Side-chain changes in a minibinder against a bacterial hemerythrin-like protein

A helical surface that mixes carboxylates with nonpolar groups poses a chemical problem: a binder must cover the nonpolar parts without stripping water from charges it cannot compensate. The target here, a bacterial hemerythrin-like domain-containing protein, presents such a surface to a 68-residue minibinder. Nothing about binding has been measured; all structures and outcomes come from a predictive model.

Target sequence: MDANRALDFLYHTHTTLRAQLPAIATGLHRLVHGKATDHAAVALLIGHVTALRCAAEDHFQQEEHYLFPILVECLPEVAGAVNGLLTDHDDMRYLINTLLAALQRIPQEHQAIEEASTCASRYLRLLGDHAEMEEETFFRYAQDHLDPQRLTELGTTLNAARTK

Starting binder: MTLREKYEEAIRGWSPDDDVIFKGQALVVIYLLRRQLGYSLREVKDFFIKVRPDLADEIDELFSPFLV

Co-folded model of the target and the binder:
């Protein structure tokens, strides 16, 4: 594996996560501005959010189990900032679980639409800002400061883990 | 004290003597300024240099992989 391309998988995963966001934003817009609650639209939105939660969780675990431990081991100066990134992951887990819980209450509780809209807006903003922070700072720092052998090993490990 | 003033006070205490400690402190503040105050990377760099012009070379080196 080329060391210069070792982190490409993570950039690609971020692109894939970002690609799922418009369907969720559209579904929420319909729900907020609809004349009556469309139960089929709510079910479709739950499906989109569930798929995003699964994809995001897989990505967070790849970073938490493989990327972050290597960064902290090899570049101890990043440890404090990595704790910040881990806090972002936990905040996003809380927000998307709260979003799903609110969506499931909509058939019985119209006020849950506003709660869902608030949680979704916060999640979409945090996911975007978090991914941008990782790409612009941490992936570039790792690419510039990890020796090529460690980068190649990391890239190989990340690719192997994605198949499991 | 505002968050901005709190970060200025932290930056004023930076020492370049231990590179790992300096970079560690700086990377935490980069994260915090971006997350909590919405700064771009260029705004963070400019802010660091404004508070610590005496560390401009060290700050330039730290940001070199970020600002291409």
């Amino acid at each position: 594996m080329d060391a210069n391309r070792a982190l490409d998988f993570l950039y690609h995963t971020h692109t894939t996560l970002r690609a799922q966001l418009p369907a969720i934003a559209t579904g929420l817009h319909r729900l907020v501005h609809g004349k009556a609650t469309d139960h089929a639209a709510v079910a479709l939105l739950i499906g989109h959010v569930t798929a995003l939660r699964c994809a995001a969780e897989d990505h967070f675990q790849q970073e938490e189990h493989y990327l972050f431990p290597i960064l902290v081991e090899c570049l101890p100066e990043v440890a404090g900032a990595v704790n910040g990134l881990l806090t972002d992951h936990d905040d996003m887990r809380y927000l998307i679980n709260t979003l799903l819980a609110a969506l499931q209450r909509i058939p019985q509780e119209h006020q849950a639409i506003e709660e869902a809209s608030t949680c979704a807006s916060r999640y979409l903003r945090l996911l975007g800002d978090h991914a941008e922070m990782e790409e612009e700072t941490f992936f570039r720092y790792a690419q510039d400061h990890l020796d090529p052998q460690r980068l190649t090993e990391l890239g190989t490990t990340l690719n192997a883990a994605r198949t499991k | 004290m505002t968050l901005r003033e709190k970060y200025e006070e932290a930056i004023r205490g930076w020492s370049p003597d231990d590179d790992v400690i300096f970079k560690g402190q700086a990377l935490v503040v980069i994260y915090l300024l971006r997350r909590q105050l919405g700064y771009s990377l260029r705004e963070v760099k400019d802010f660091f240099i404004k508070v610590r012009p005496d560390l401009a070379d060290e700050i330039d080196e730290l940001f070199s992989p970020f600002l291409v």

Every change is made in the binder. Each trial modifies the best design so far, called the parent, and is compared with it.

(1) The first change is p.Leu41Ala, in helix 3, where the leucine rests against target Glu136. Predicted binding goes down sharply, and the parent stays. The model cannot place the variant with confidence. Alanine may be too short to cover the glutamate's side chain or to support the neighbouring binder helices.

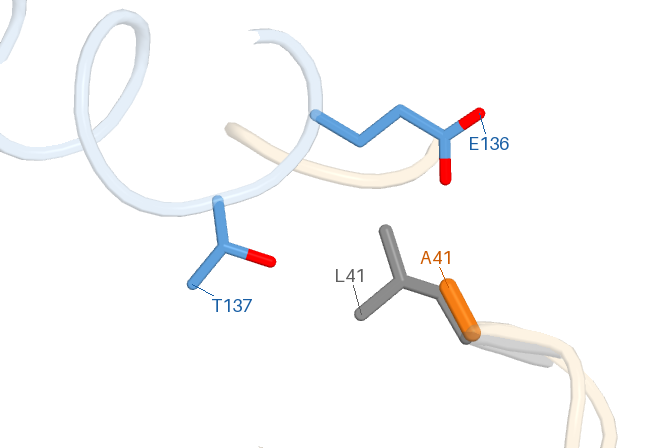
The p.Leu41Ala change near target Glu136 and Thr137, with the old side chain gray, the new one orange and target residues blue. In every panel, a dashed line is a polar contact in that particular model; the discussion ignores those that don't recur across predictions.

(2) This trial pairs p.Leu27Tyr with p.Phe66Trp. Leu27, in helix 2, touches target Glu77, Val78 and Tyr141; Phe66, in helix 4, meets target Thr137 and Tyr141 and makes a backbone hydrogen bond to Arg140. The net result is much poorer predicted binding, with no reliable pose. Both side chains grow and acquire a polar group, and either could be responsible.

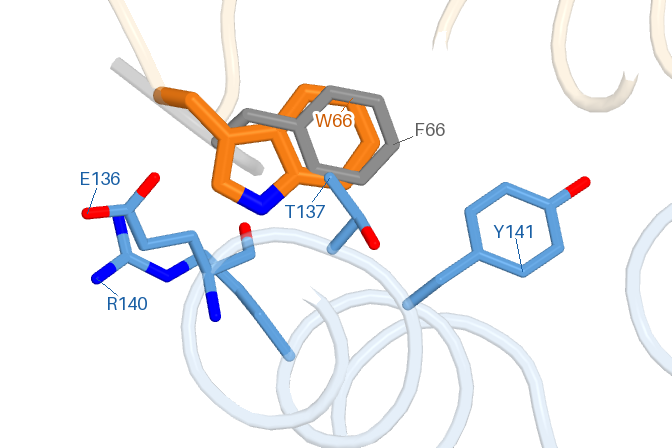
The p.Phe66Trp change with target Glu136, Thr137, Arg140 and Tyr141.

(3) With p.Leu27Gln, an amide replaces the leucine lying against target Glu77, Val78 and Tyr141. This leaves the binder's modelled hold far looser than the parent's. No dependable arrangement emerges, plausibly because an amide gives up water at a cost that this largely nonpolar patch cannot repay.

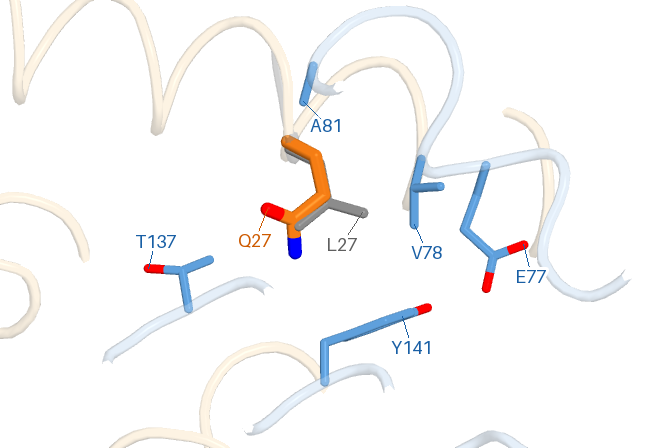
The p.Leu27Gln variant laid onto the parent's pose, near target Glu77, Val78 and Tyr141.

(4) The change p.Phe66Lys replaces the ring that contacts target Thr137 and Tyr141. In its presence, computed binding appears greatly diminished, and the binder's position becomes uncertain. Lysine lacks a flat nonpolar face and brings positive charge near target Arg140, both likely drawbacks.

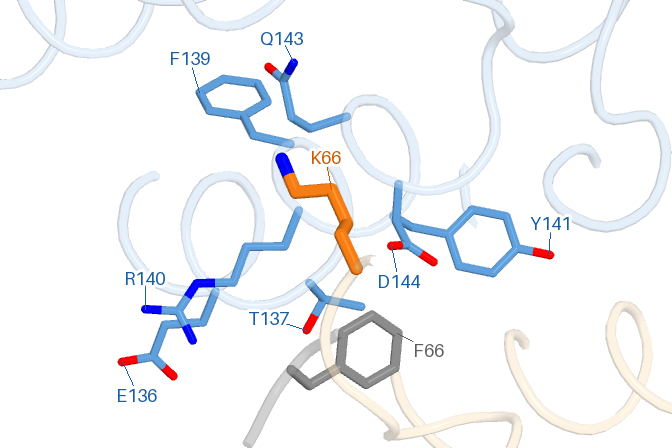
The p.Phe66Lys variant laid onto the parent's pose, near target Thr137, Arg140 and Tyr141.

(5) Binder Arg35, in helix 2, forms a salt bridge with target Asp88 and leans on Leu126. Under p.Arg35Phe, the interaction is predicted to be strongly disfavoured. The model settles on no trustworthy complex. A phenyl ring could cover the leucine but offers the aspartate no countercharge, which probably explains the loss.

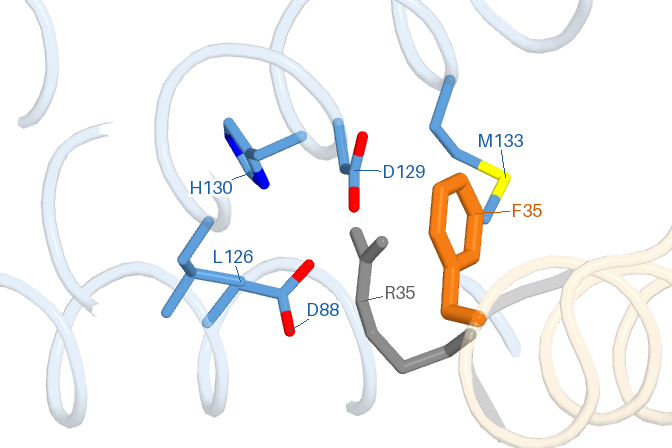
The p.Arg35Phe variant laid onto the parent's pose, near target Asp88, Leu126 and Asp129.

(6) The adjacent binder residue, Arg34, pairs with target Glu136 and lies against Met133. With p.Arg34Asp in place, the design is expected to bind far worse, and its placement is again unresolved. Charge reversal near target Glu132 and Glu136 presumably turns attraction into repulsion. The starting design is still the parent.

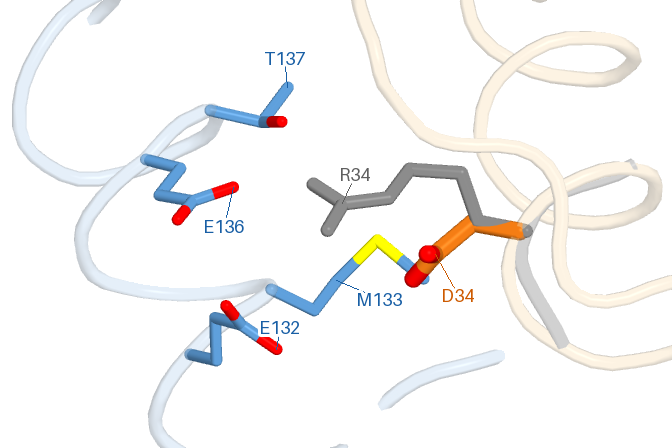
The p.Arg34Asp variant laid onto the parent's pose, near target Glu132, Met133 and Glu136.

(7) Next come p.Asp18Asn, at a loop residue with no persistent target contact, and p.Leu27Phe, at the leucine against target Glu77, Val78 and Tyr141. Predicted binding goes up, and both changes pass into the new parent. Phe27 keeps the leucine's partners and also reaches target Thr137, while binder Pro65 loses contact with target Asp144. Asn18 stays off the interface. A broader nonpolar side chain filling the patch is the likelier explanation, although the changes are not tested separately.

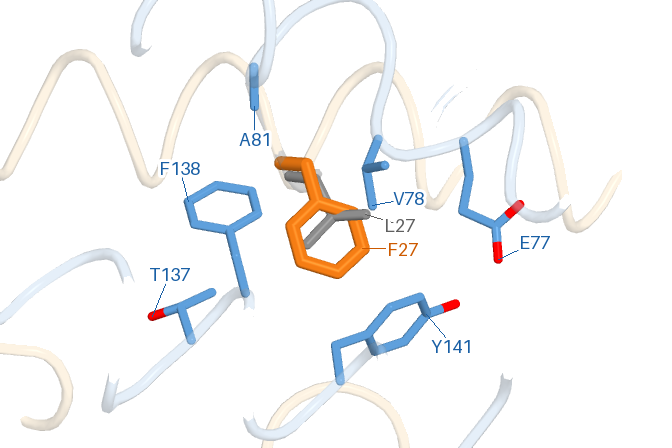
The p.Leu27Phe change among target Glu77, Val78, Thr137, Phe138 and Tyr141.

(8) The changes p.Glu8Gln and p.Glu58Gln neutralise glutamates in helices 1 and 4, neither in regular contact with the target. On balance, predicted binding is essentially unaffected, and neither is kept. The glutamines also stay clear of the target, so removing this remote charge seems to matter little, even opposite an acidic site.

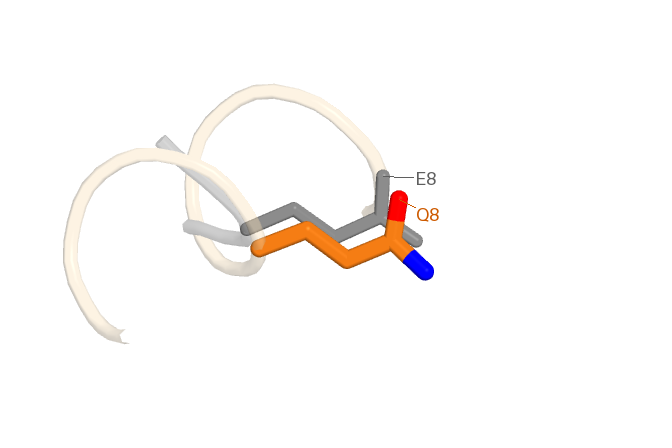
The p.Glu8Gln change, with no target residue close enough to draw.

(9) In helix 4, p.Leu62Phe enlarges a residue that has no sustained target contact. It leaves the modelled hold looser than the parent's. Phe62 does not engage the target either, though binder Phe27 gains target Phe138 and binder Arg35 gains target Met133. These contacts do not explain the decline; the ring may disturb the binder's own packing.

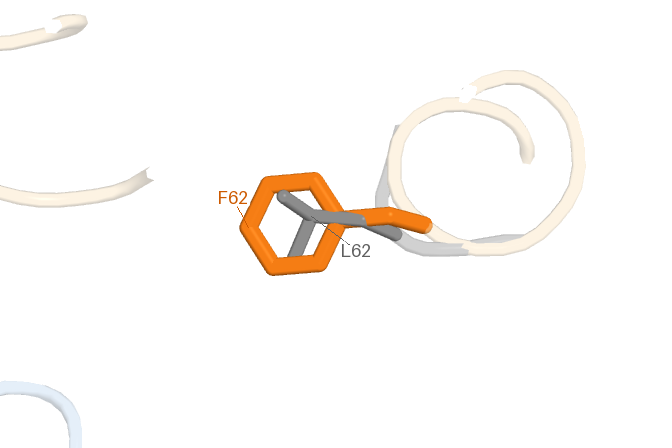
The p.Leu62Phe change, with no target residue close enough to draw.

(10) The change p.Ala26Met lengthens a helix 2 residue that does not consistently touch the target. In its presence, computed binding appears enhanced, and the variant becomes the parent. Met26 stays out of the interface, but binder Val20 now reaches target Pro76. Any benefit is presumably indirect, perhaps through better seating of helix 2.

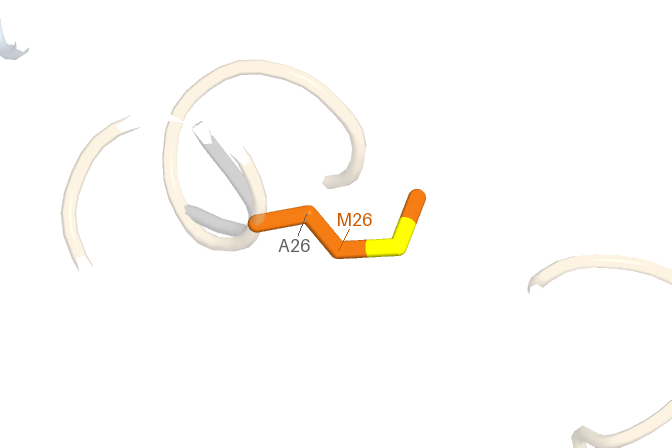
The p.Ala26Met change, with no target residue close enough to draw.

(11) This trial combines p.Arg35Leu with p.Phe66His. In the current parent, Arg35 pairs with target Asp88 and touches Leu126, while Phe66 lies against target Thr137, Arg140 and Tyr141. The interaction is predicted to be strongly disfavoured, and no credible pose is found. Leucine cannot form the salt bridge and histidine is more polar than phenylalanine, so both may contribute.

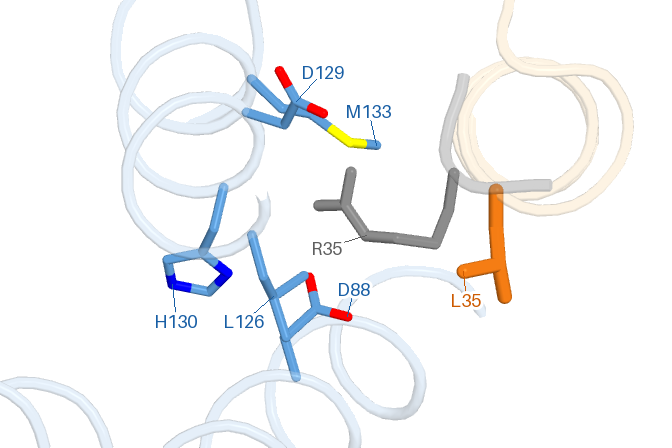
The p.Arg35Leu change near target Asp88, Leu126 and Met133.

(12) Here p.Arg35Met accompanies p.Phe66His, replacing the same partners of target Asp88 and Tyr141. The design is expected to bind worse than the parent, which is retained. Met35 moves to target Asp129, His130 and Met133, His66 holds no lasting contact, and binder Arg34 loses a salt bridge the parent makes to target Glu132. Since His66 is common to both trials, methionine seems better tolerated than leucine, perhaps because it is long and flexible like arginine.

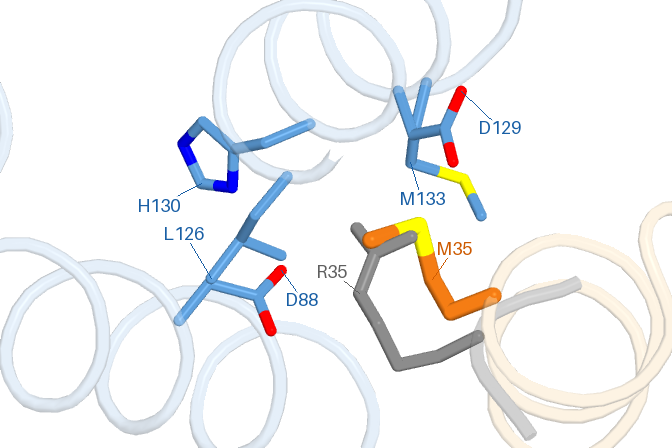
The p.Arg35Met change near target Asp88, Asp129, His130 and Met133.

(13) The change p.Phe27Tyr adds a hydroxyl to a ring that now sits among target Glu77, Val78, Thr137, Phe138 and Tyr141. Predicted binding goes down steeply. The pose shifts, leaving Tyr27 against target Thr137, Arg140 and Tyr141. Binder Val20 and Lys23 abandon target Glu77 for Tyr141 and His145 respectively, and binder Gln25 hydrogen-bonds to that glutamate instead. The original pocket apparently cannot accommodate the hydroxyl, which may also bear on trial 2.

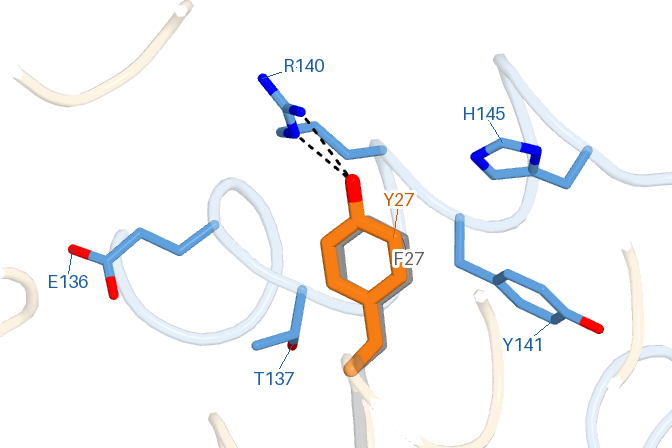
The p.Phe27Tyr change, with the parent laid onto the new pose, near target Thr137, Arg140 and Tyr141.

(14) In p.Lys23Pro with p.Pro65Met, the helix 2 lysine touching target Glu77 is replaced together with the helix 4 proline whose backbone hydrogen-bonds to target Arg140. The upshot is much poorer predicted binding. Pro23 still touches Glu77 and Met65 meets target Tyr141 and His145, but both binder positions 65 and 66 lose target Arg140. Proline may distort helix 2, or methionine may reposition the end of helix 4; the trial cannot distinguish these.

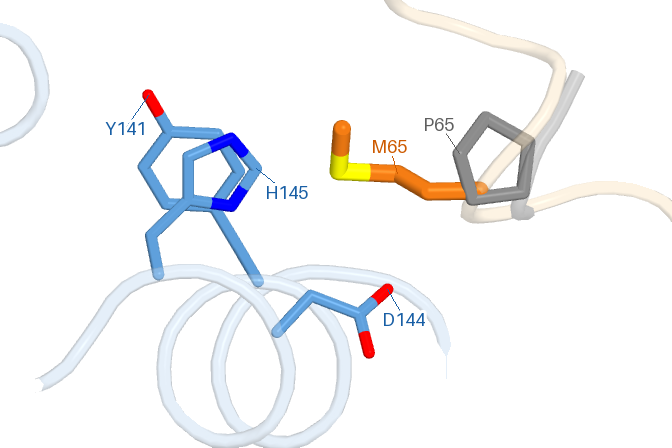
The p.Pro65Met change near target Tyr141, Asp144 and His145.

(15) The change p.Arg35Tyr puts a neutral hydrogen-bond donor in place of the arginine contacting target Asp88 and Leu126. It leaves the modelled hold far looser. Yet Tyr35 hydrogen-bonds to target Asp88 and the His130 backbone, and touches Leu126, Asp129 and Met133. Despite further contacts from binder Leu62 and Pro65, binder Tyr31 loses target Leu85 and binder Phe66 loses target Arg140. Hydrogen bonds seem a poor substitute for positive charge here.

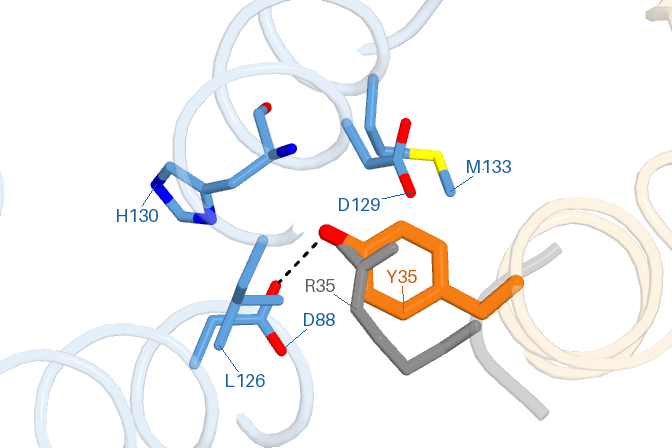
The p.Arg35Tyr change near target Asp88, Leu126, Asp129, His130 and Met133.

(16) The pair p.Phe27Gly and p.Tyr31Phe alters two helix 2 aromatics. Phe27 occupies the patch around target Val78 and Phe138; Tyr31 touches target Leu85 and Met133 and hydrogen-bonds to Asp88 and the Gly84 backbone. With both changes, computed binding appears greatly diminished, and the pose is indeterminate. Glycine empties the patch and can destabilise a helix, while phenylalanine forfeits the hydrogen bonds; their shares of the loss are unknown.

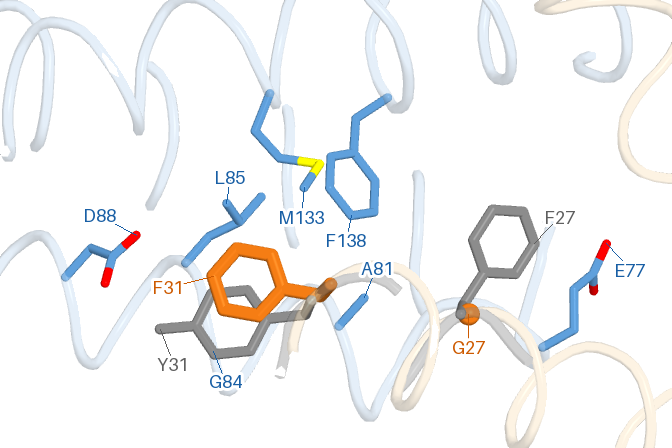
The p.Tyr31Phe and p.Phe27Gly changes near target Glu77, Gly84, Asp88 and Phe138.

(17) This trial joins p.Leu41Val, at a leucine that now only grazes target Glu136 and Thr137, to p.Phe66Glu, at the ring against target Thr137, Arg140 and Tyr141. The interaction is predicted to be strongly disfavoured. Val41 contacts target Glu136 and binder Leu62 meets target Tyr141, but Glu66 finds no stable partner, even in Arg140. Loss of the nonpolar ring is the probable cause, in keeping with trial 4, though valine may contribute.

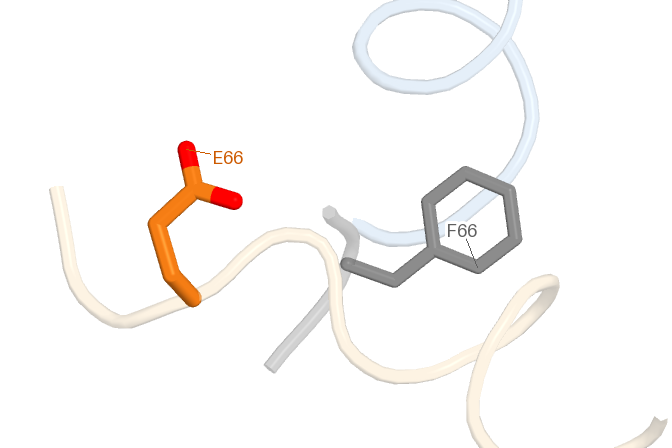
The p.Phe66Glu change, with the parent laid onto the new pose and no target residue close enough to draw.

(18) The changes p.Val28Leu and p.Leu62Trp enlarge a helix 2 valine resting on target Gly80 and a leucine that just brushes target Tyr141. With them in place, the design is expected to bind far worse. Leu28 only skims target Gly80 and Ala81, Trp62 does not engage the target, and binder Arg34 loses its bridge to target Glu132. Bulk at position 62 is suspect after trial 9, but leucine may also fit poorly over the glycine.

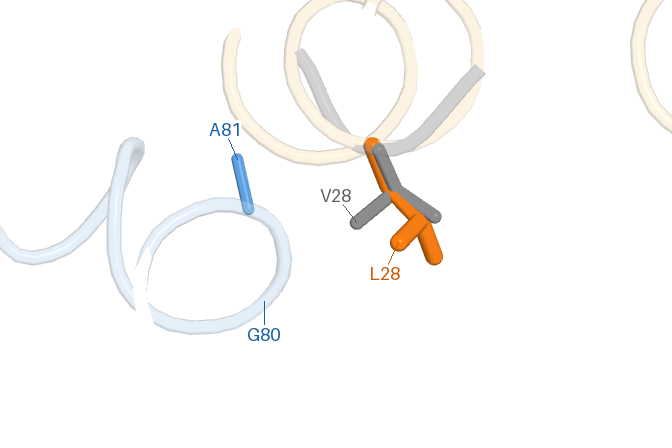
The p.Val28Leu change beside target Gly80 and Ala81.

(19) The changes p.Lys23Arg and p.Val28Ile alter the residues touching target Glu77 and Gly80, respectively. Predicted binding stays about level, and the parent is kept. Both contacts persist, and Arg23 adds a hydrogen bond to target Tyr141 without evident benefit. Preserving the charge at one position and the β-branched shape at the other probably explains the tolerance.

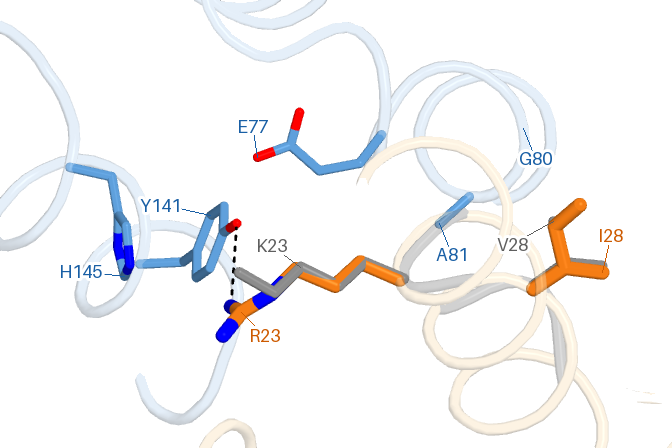
The p.Lys23Arg and p.Val28Ile changes near target Glu77, Gly80 and Tyr141.

The best design overall is that of trial 10, carrying p.Asp18Asn, p.Ala26Met and p.Leu27Phe. It is predicted to bind far better than the starting design, with a confidently modelled interface.

Final binder: MTLREKYEEAIRGWSPDNDVIFKGQMFVVIYLLRRQLGYSLREVKDFFIKVRPDLADEIDELFSPFLV

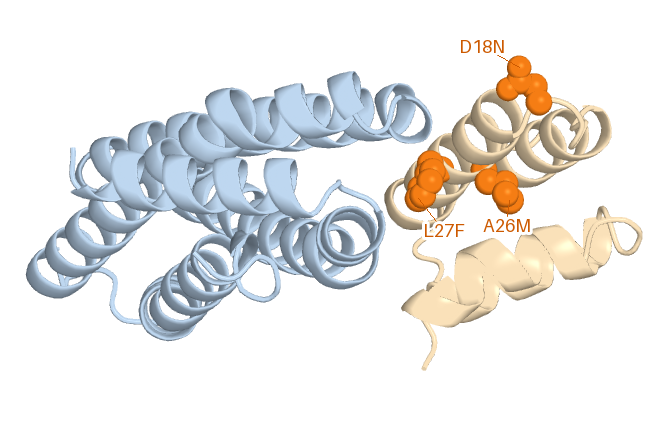
The whole final complex, with the target pale blue, the binder pale orange and side chains that differ from the start shown as orange spheres.

Against this target, the predictions favour nonpolar rings supported by well-placed positive charges. Binder position 27 is best served by phenylalanine, lying among target Val78, Phe138 and Tyr141, and position 66 by phenylalanine against target Thr137, Arg140 and Tyr141. Arginine suits position 34, opposite target Glu132 and Glu136, and position 35, opposite target Asp88. Binder Tyr31 supplies both packing and hydrogen bonds around target Gly84 and Asp88, although its role is never tested alone.

Around these anchors, the predictions support valine or isoleucine at binder position 28, lysine or arginine at 23, leucine at 41 and 62, and methionine at 26, away from the interface. They argue against polar groups at 27 or 66, loss of positive charge at 34 or 35, alanine at 41 and aromatic bulk at 62. Added contacts are no advantage in themselves when the anchoring interactions are given up.